A binder for coatomer subunit zeta from Pinguiochrysidaceae faces a problem of mixed chemistry. The site combines an exposed β-strand edge, hydrophobic helical surfaces and charges of both signs, so a partner must supply hydrogen bonds and nonpolar surface without burying an unpaired charge. All structures and binding effects described here come from computation, not measurement.

Target sequence: MSQGLQPTVKAILILDQEGHRIAAKFFAPHFEHNQPACQRVIDSLAGKVAPSARSESDVLMVDGAIAIYRGGSDTLFFVLGDENENEVFLAAVLDGLVDSLSSLLRGQIDRRTLLDNLALVLLTIDEICDSGLVLETDAQAIASRVLMRSPSGHLPAGEVPLSELTISQALATARQQFLKSMAQQSFN

Starting minibinder: MKYRFESLREYYEYALERLEEAEKTGELFLKDSRGVIWVDLDENSREYVREFKEDVKRALEEL

The predicted pose of the binder on its target:
Amino acid sequence: MSQGLQPTVKAILILDQEGHRIAAKFFAPHFEHNQPACQRVIDSLAGKVAPSARSESDVLMVDGAIAIYRGGSDTLFFVLGDENENEVFLAAVLDGLVDSLSSLLRGQIDRRTLLDNLALVLLTIDEICDSGLVLETDAQAIASRVLMRSPSGHLPAGEVPLSELTISQALATARQQFLKSMAQQSFN
Amino acid sequence: MKYRFESLREYYEYALERLEEAEKTGELFLKDSRGVIWVDLDENSREYVREFKEDVKRALEEL
Repeated sequence: MSQGLQPTVKAILILDQEGHRIAAKFFAPHFEHNQPACQRVIDSLAGKVAPSARSESDVLMVDGAIAIYRGGSDTLFFVLGDENENEVFLAAVLDGLVDSLSSLLRGQIDRRTLLDNLALVLLTIDEICDSGLVLETDAQAIASRVLMRSPSGHLPAGEVPLSELTISQALATARQQFLKSMAQQSFN
Repeated sequence: MKYRFESLREYYEYALERLEEAEKTGELFLKDSRGVIWVDLDENSREYVREFKEDVKRALEEL
């Protein structure tokens, strides 16, 4: 059955309590160049999230996928897998995501703070998952790897706490690394 | 296998189009090396998109 299969993640999503997207990364191939499919998943999740799941993890089924999610005061964090995927595995990924972001942002994982630190959020997701394959679920390891990739050496004010970096400074360094990464990727 | 770009030029032209659309809509939908990101832009991240667009243009000119 699932024994011997490589566990995979279909998507990692962060929504506000209204169901609007803050950040999302999709890994399953059918999402590539398919924004309507991505929107359908978000809409389905938004319509099914229980109001009582704010501080505890819960499980949803959406269109051939299973979602494990956990809420905060004004944010919702989701990890999606195939409907037959191991729920314990997906929960570990979710905990790694939320706990690492909380550590990096001093517990401030509300909508405003996440949007102000978008590059950090995207870096964190990238330290967790690559093309559906999970790289790390331990929150401290994730946070350490994110900090190692932070552009502290290029900041005009020297080294500052990660929570004080501006989005444009962090994103500027990340996009240079992004362009280099894409230049190294297969194009076929 | 899933659709992939045939050249670095093709990818940069794609990324430029996605970044230009993001300036109009306030949303960035972009495939990178690890997946497809979809994020809403605020004031700070709109500046990111502008700077990234200029970097892509410069990279295209150097091809």

In the starting model, the binder's second strand pairs with the target strand carrying Ala24 and Phe26, while its two helices meet the target helix around Phe178. Every substitution is in the binder, and each variant is compared with the parent sequence, the best design up to that point.

## Variant 1

Lys2Arg, Leu8Lys and Glu51Ala together are predicted to favor binding. Position 2, near the N-terminus, only grazes target Glu32 with either side chain. In the first helix, Lys8 gives up leucine's packing on target Ala183 and Phe187; in the second, Ala51 gives up a salt bridge to Arg175. Binder Tyr48 gains contact with Phe178, but the contacts do not readily explain the improvement. This variant becomes the parent sequence.

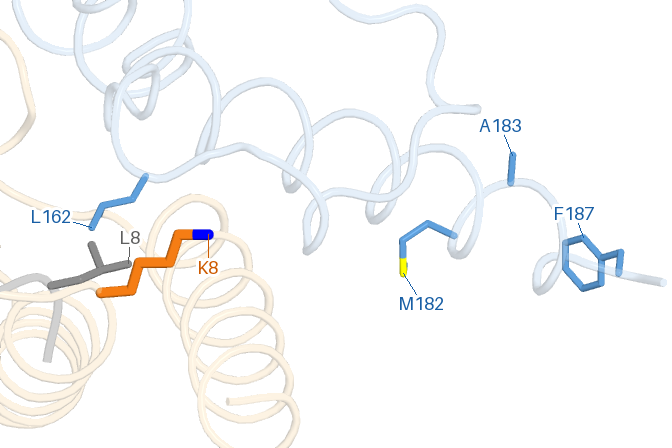
Leu8Lys near target Leu162, Ala183 and Phe187, with the old side chain gray, the new one orange and target residues blue. The close-ups each come from a single predicted structure, whose polar contacts are dashed; a bond that most other predictions lack is treated as absent in the text.

## Variant 2

If the binder acquires Glu27Met, Phe29Glu and Asp55Glu, the modelled complex is far less stable, with no reliable pose. In the parent's first strand, Glu27 pairs with target Arg21 and Phe29 lies against Gln35 and Cys38. Removing one charge and placing another on a packing surface probably matters more than lengthening the peripheral Asp55.

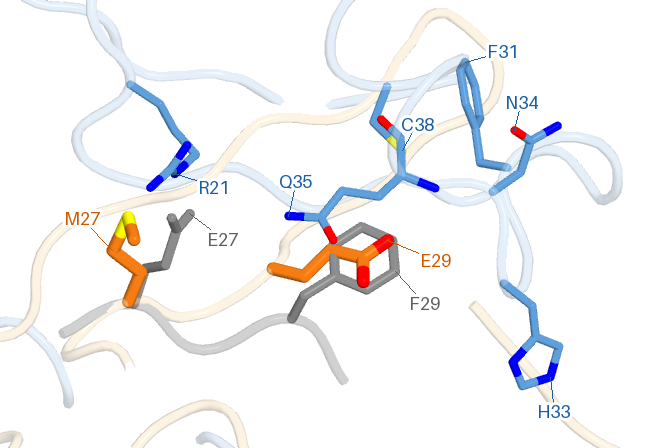
Phe29Glu and Glu27Met, overlaid on the parent's pose, near target Arg21, Gln35 and Cys38.

## Variant 3

Ser33Met and Asn44Ile are predicted to leave the binder about as good as its parent. In the loop between the strands, methionine trades serine's hydrogen bonds to target Leu165 for packing on Glu164 and Leu165, perhaps an even exchange. Helical position 44 makes no lasting contact either way. The parent is retained.

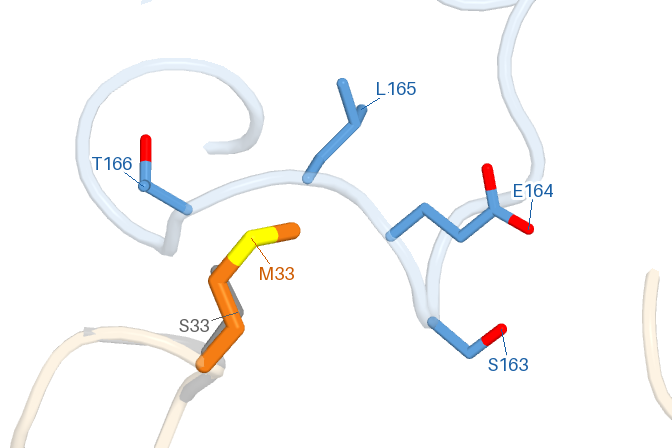
Ser33Met beside target Glu164 and Leu165.

## Variant 4

Gly35Lys with Ala51Val greatly hurts computed binding, and no dependable pose emerges. Gly35 opens the second strand, skimming target Lys25, Phe26 and Phe27. Lysine may be too large here, and would bring a like charge toward Lys25. Valine, a poorer helix former than alanine, may also contribute.

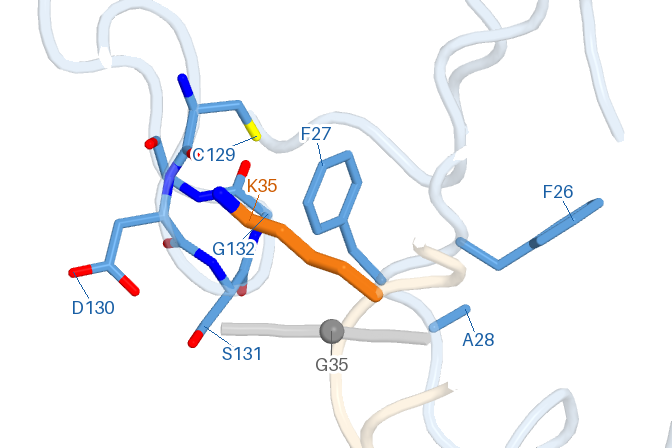
Gly35Lys, overlaid on the parent's pose, near target Phe26 and Phe27.

## Variant 5

After Lys31Pro, Trp38Asp and Phe52Leu, predicted binding is reduced. On the second strand, Trp38 covers target Arg21, Phe26, Gln35, Cys38, Gln39 and Ile42. Aspartate keeps the backbone pairing with Ala24 and forms a salt bridge to Arg21, but leaves most of that surface bare. Pro31 loses contact with Glu32, and Leu52 moves from Ile167 and Ala170 to Arg175 and Phe178. The new ion pair apparently cannot repay the lost packing.

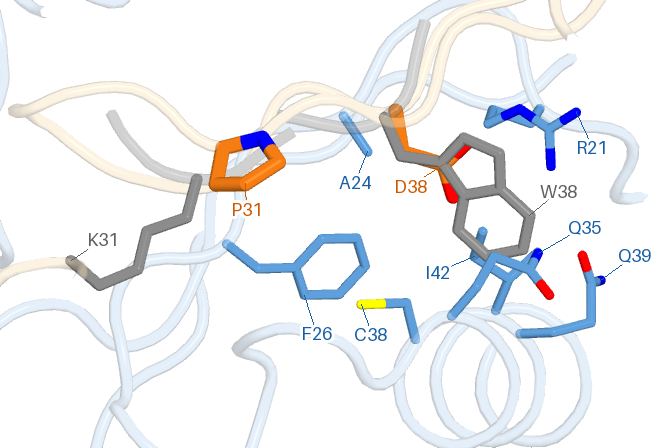
Trp38Asp and Lys31Pro, with target Arg21, Phe26, Cys38 and Ile42.

## Variant 6

With Lys8Phe, Trp38Glu and Tyr48Gln, expected affinity falls sharply, and the binder cannot be placed with confidence. An acid again replaces the broad indole ring, while the second helix loses the tyrosine resting on target Arg175 and Phe178. Position 8 had only brushed Leu162, so the lost rings are likelier causes.

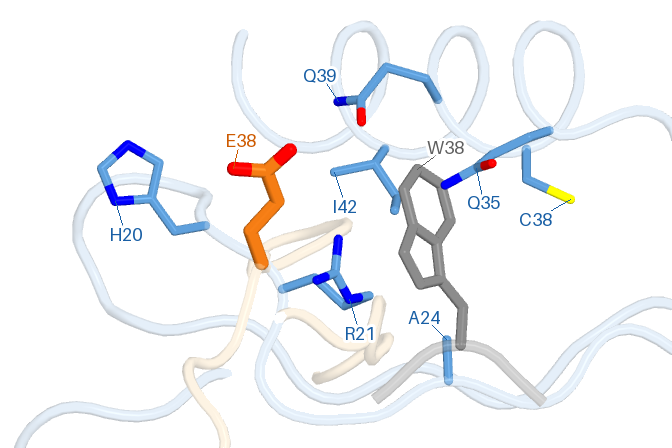
Trp38Glu, overlaid on the parent's pose, near target Arg21, Cys38 and Ile42.

## Variant 7

Phe29Leu and Ser33Leu are predicted to disfavor binding strongly. Leu29 still reaches target Gln35 but not Cys38, and Leu33 loses the hydrogen bonds to Leu165 without gaining real packing. Because methionine was accepted at 33, size alone is an unlikely explanation there; leucine's branching or the lost ring at 29 may be responsible.

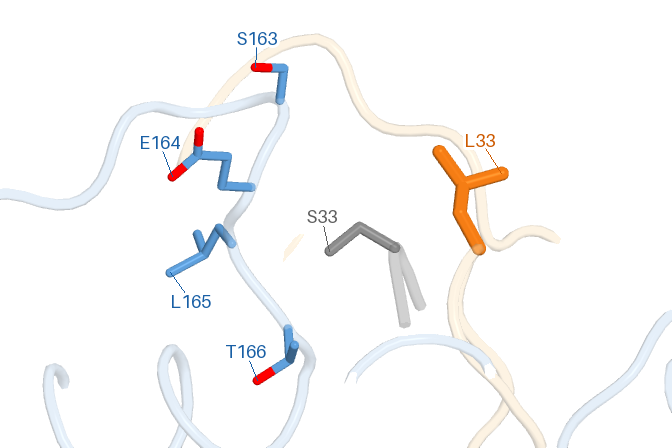
Ser33Leu near target Leu165 and Thr166.

## Variant 8

Given Phe29Leu, Gly35Phe and Ile37Glu, the computed complex is much less stable and its geometry uncertain. Besides removing the ring at 29, this variant adds bulk at the glycine. It also puts a carboxylate where strand residue Ile37 packs on target Lys25, Leu122 and Ile167, a largely nonpolar setting. Any of these could be costly.

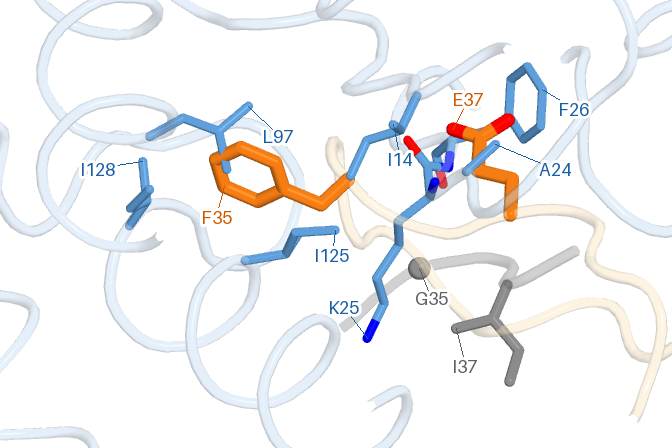
Gly35Phe and Ile37Glu, overlaid on the parent's pose, near target Ala24, Lys25 and Phe26.

## Variant 9

Tyr3Ile, Tyr11Phe and Asp42Val make a far poorer binder in the prediction. Yet N-terminal Ile3 gains contacts with target Glu32 and His33, and loop residue Val42 exchanges an unfavorable approach to Asp116 for packing on Leu115. Phe11, in the first helix, keeps Leu165 but loses Leu162, and binder Trp38 loses its backbone hydrogen bond to Arg21. These modest changes do not explain so large a decline.

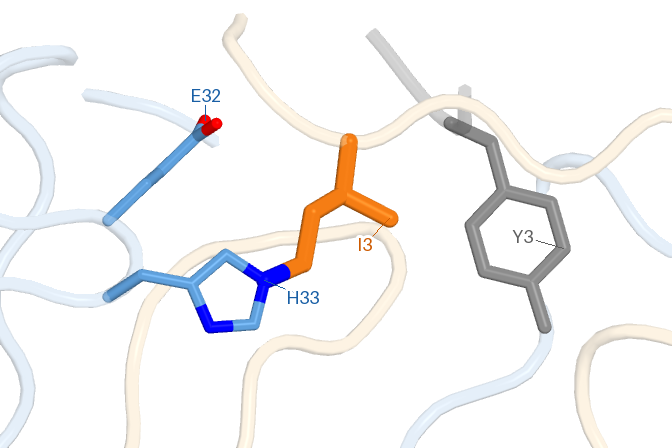
Tyr3Ile beside target Glu32 and His33, with the parent overlaid on the new pose.

## Variant 10

Asp32Arg, Ile37Val and Asp42Asn hurt modelled binding severely. At the end of the first strand, Asp32 pairs with target Lys25 and hydrogen-bonds to the Ile167 backbone. Arginine pairs with Asp126 instead, but lies near the like charge of Lys25. The smaller Val37 also loses Ile167, and the binder shifts. A new hydrogen bond from Asn42 to Asp116 evidently does not compensate.

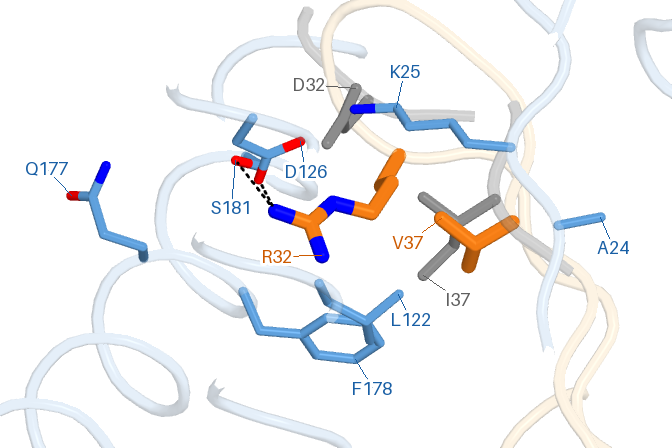
Asp32Arg and Ile37Val among target Lys25, Leu122, Asp126 and Phe178.

## Variant 11

After Lys8Leu and Arg34Ile, predicted binding is essentially unchanged. Restored Leu8 scarcely meets target Leu162. In the loop, Ile34 loses arginine's salt bridge to Asp130 but still packs on Asp126, Asp130 and Thr166 and pairs with the Ser131 backbone. The salt bridge therefore seems dispensable, perhaps because arginine also sits near Arg149. The parent stands.

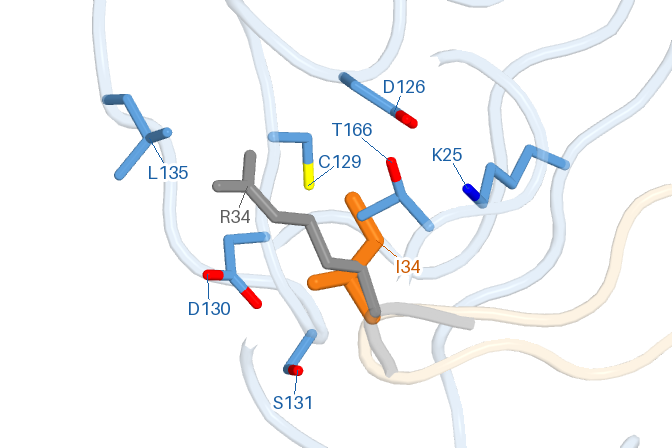
Arg34Ile against target Lys25, Asp126, Asp130 and Thr166.

## Variant 12

With Leu30Val, Arg34Tyr and Tyr48Glu, computed affinity falls. The shorter Val30, on the first strand, loses target Ile167. Tyr34 hydrogen-bonds to Arg149 but leaves Thr166, and Glu48 moves from Arg175 and Phe178 to Leu171 and Ala172. The binder shifts and its Asp32 also releases Thr166 and Ile167, suggesting that this target loop is an important anchor.

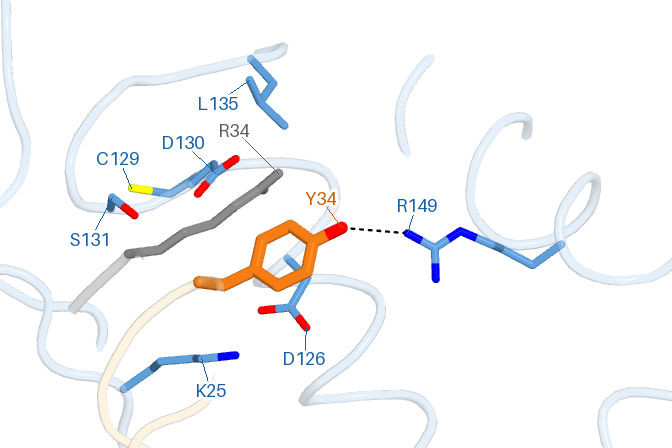
Arg34Tyr near target Asp126, Asp130 and Arg149.

## Variant 13

Tyr11Met, Glu27Arg and Leu41Glu are predicted to disfavor binding greatly, leaving no credible pose. Arg27 would face target Arg21, turning attraction into repulsion. Methionine removes the ring lying on Leu162 and Leu165, and Glu41 brings charge to a loop position near Leu118. Their separate costs are unknown.

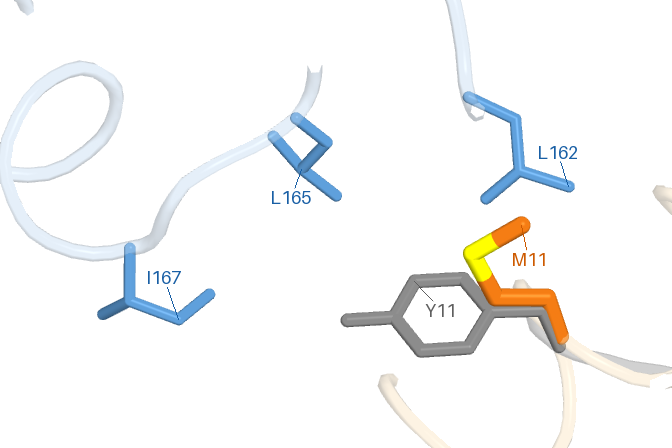
Tyr11Met, overlaid on the parent's pose, near target Leu162, Leu165 and Ile167.

## Variant 14

If the binder takes Arg34Asn and Leu41Tyr, the modelled complex is less stable. Asn34 hydrogen-bonds to target Asp126, Cys129 and Ser131 but loses packing on Asp126 and Thr166, while Tyr41 only skims Leu115 and Leu118. Since isoleucine was accepted at 34, packing may matter more there than added polar bonds.

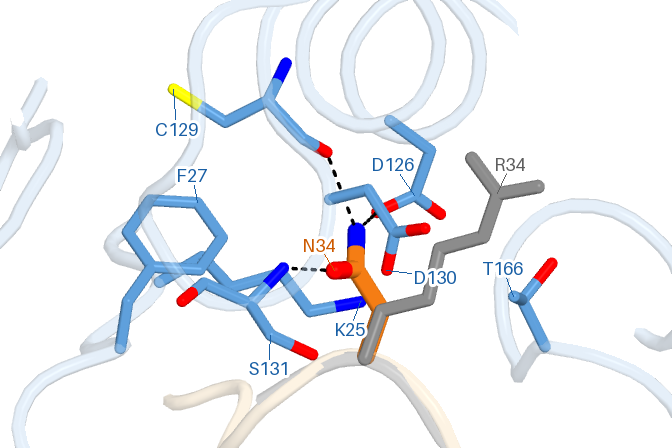
Arg34Asn near target Asp126, Cys129, Ser131 and Thr166.

## Variant 15

Phe29His, Asp32Phe and Asp40Ile are predicted to give a far poorer binder, with no trustworthy placement. The aspartates had paired with target Lys25 and Arg21, respectively, and hydrophobic replacements cannot do so. Histidine also offers Cys38 a smaller, more polar ring.

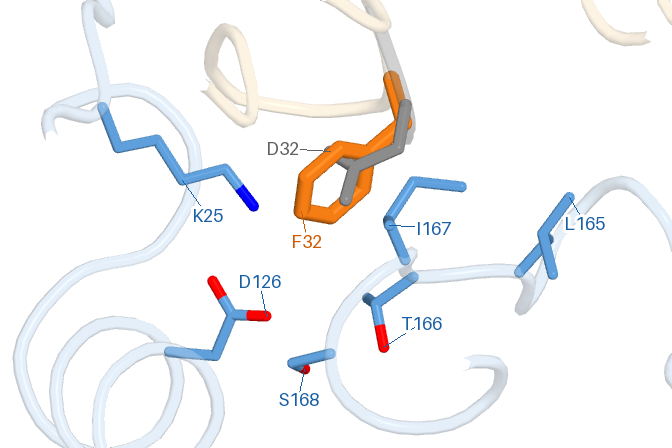
Asp32Phe, overlaid on the parent's pose, near target Lys25, Thr166 and Ile167.

## Variant 16

Tyr11Phe with Tyr48Thr neither helps nor hurts computed binding appreciably. Phe11 packs on target Leu165 and Ile167 in place of Leu162 and Leu165. Thr48 loses Phe178 but lies against Leu171, Ala174 and Arg175. Neither the hydroxyl at 11 nor the ring at 48 appears essential, which weakens the case against those changes in variants 9 and 6. The parent is kept.

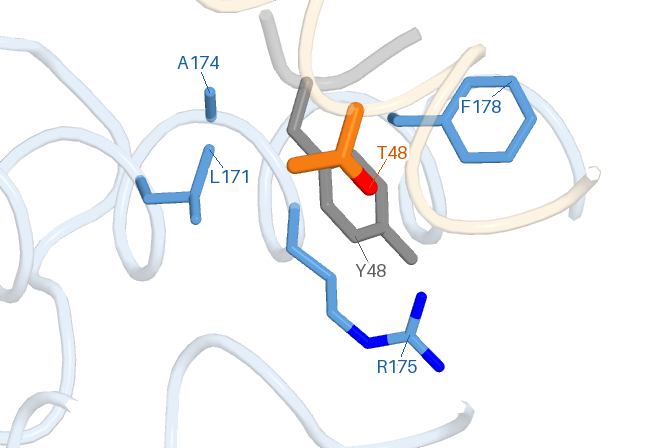
Tyr48Thr against target Leu171, Ala174 and Arg175.

## Variant 17

After Asp32Leu and Trp38Asp, predicted binding is greatly reduced and the pose unresolved. Leucine cannot pair with target Lys25, and aspartate cannot cover the surface around Phe26 and Ile42. The decline exceeds that of variant 5, which also carried Asp38, consistent with an added cost at position 32.

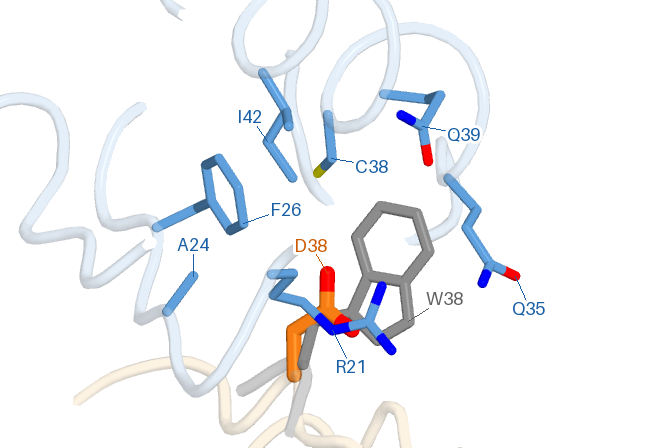
Trp38Asp, overlaid on the parent's pose, near target Arg21, Phe26 and Ile42.

## Variant 18

With Ser33Gly and Arg34Lys, expected affinity rises. Gly33 keeps the backbone hydrogen bond to target Leu165. Lys34 loses the Asp130 salt bridge but retains packing on Asp126, Asp130 and Thr166 and backbone pairing with Ser131. Binder Asp55 and Ala59 now engage Ala157. Glycine's conformational freedom may let the loop settle better, though neither substitution was tested alone. Both are carried forward.

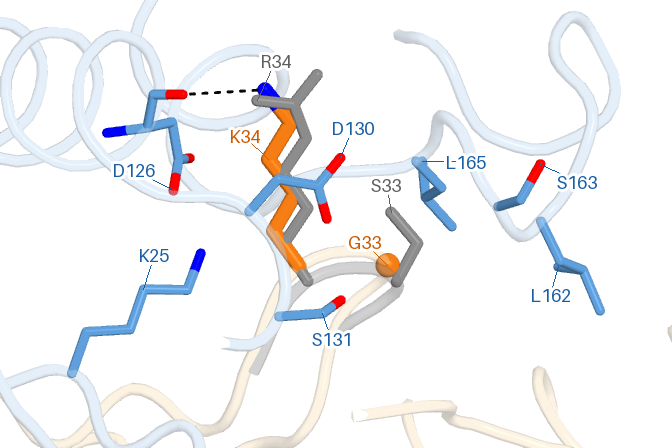
Arg34Lys and Ser33Gly among target Asp126, Asp130, Ser131 and Leu165.

## The resulting design

Variant 18 is the best overall, combining Lys2Arg, Leu8Lys, Ser33Gly, Arg34Lys and Glu51Ala. It is predicted to bind far better than the starting design, with a confidently modelled interface.

Final sequence: MRYRFESKREYYEYALERLEEAEKTGELFLKDGKGVIWVDLDENSREYVRAFKEDVKRALEEL

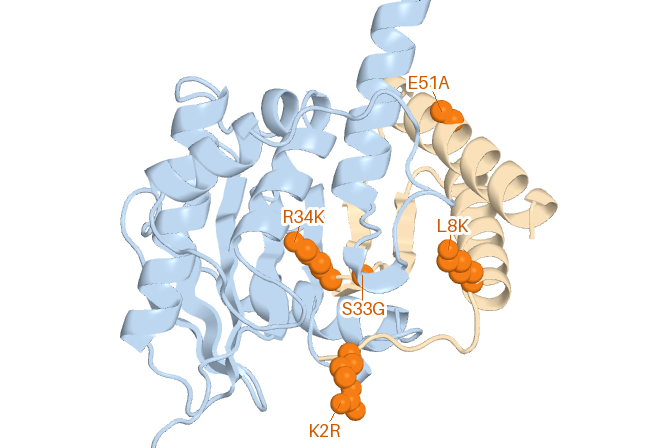
The final complex, with the target pale blue, the binder pale orange and side chains that differ from the start as orange spheres.

The predictions favor a binder whose second strand pairs with target Ile22, Ala24 and Phe26 and carries a large aromatic residue at 38, with glycine at 35. Phenylalanine at 29 packs on target Cys38, while Leu30, Ile37 and Phe52 gather around Ile167. Acids at binder positions 27 and 40 meet Arg21, and another at 32 meets Lys25. The loop does best with glycine at 33 and lysine at 34, whose aliphatic stem reaches target Thr166. Positions 8, 11, 44 and 48 accept some variation.

Because substitutions came in groups, individual preferences remain inferences. The predictions nonetheless argue against acids at 29, 37 or 38, bulk at 35, loss of the carboxylates facing Arg21 and Lys25, and trading broad packing for a new polar contact.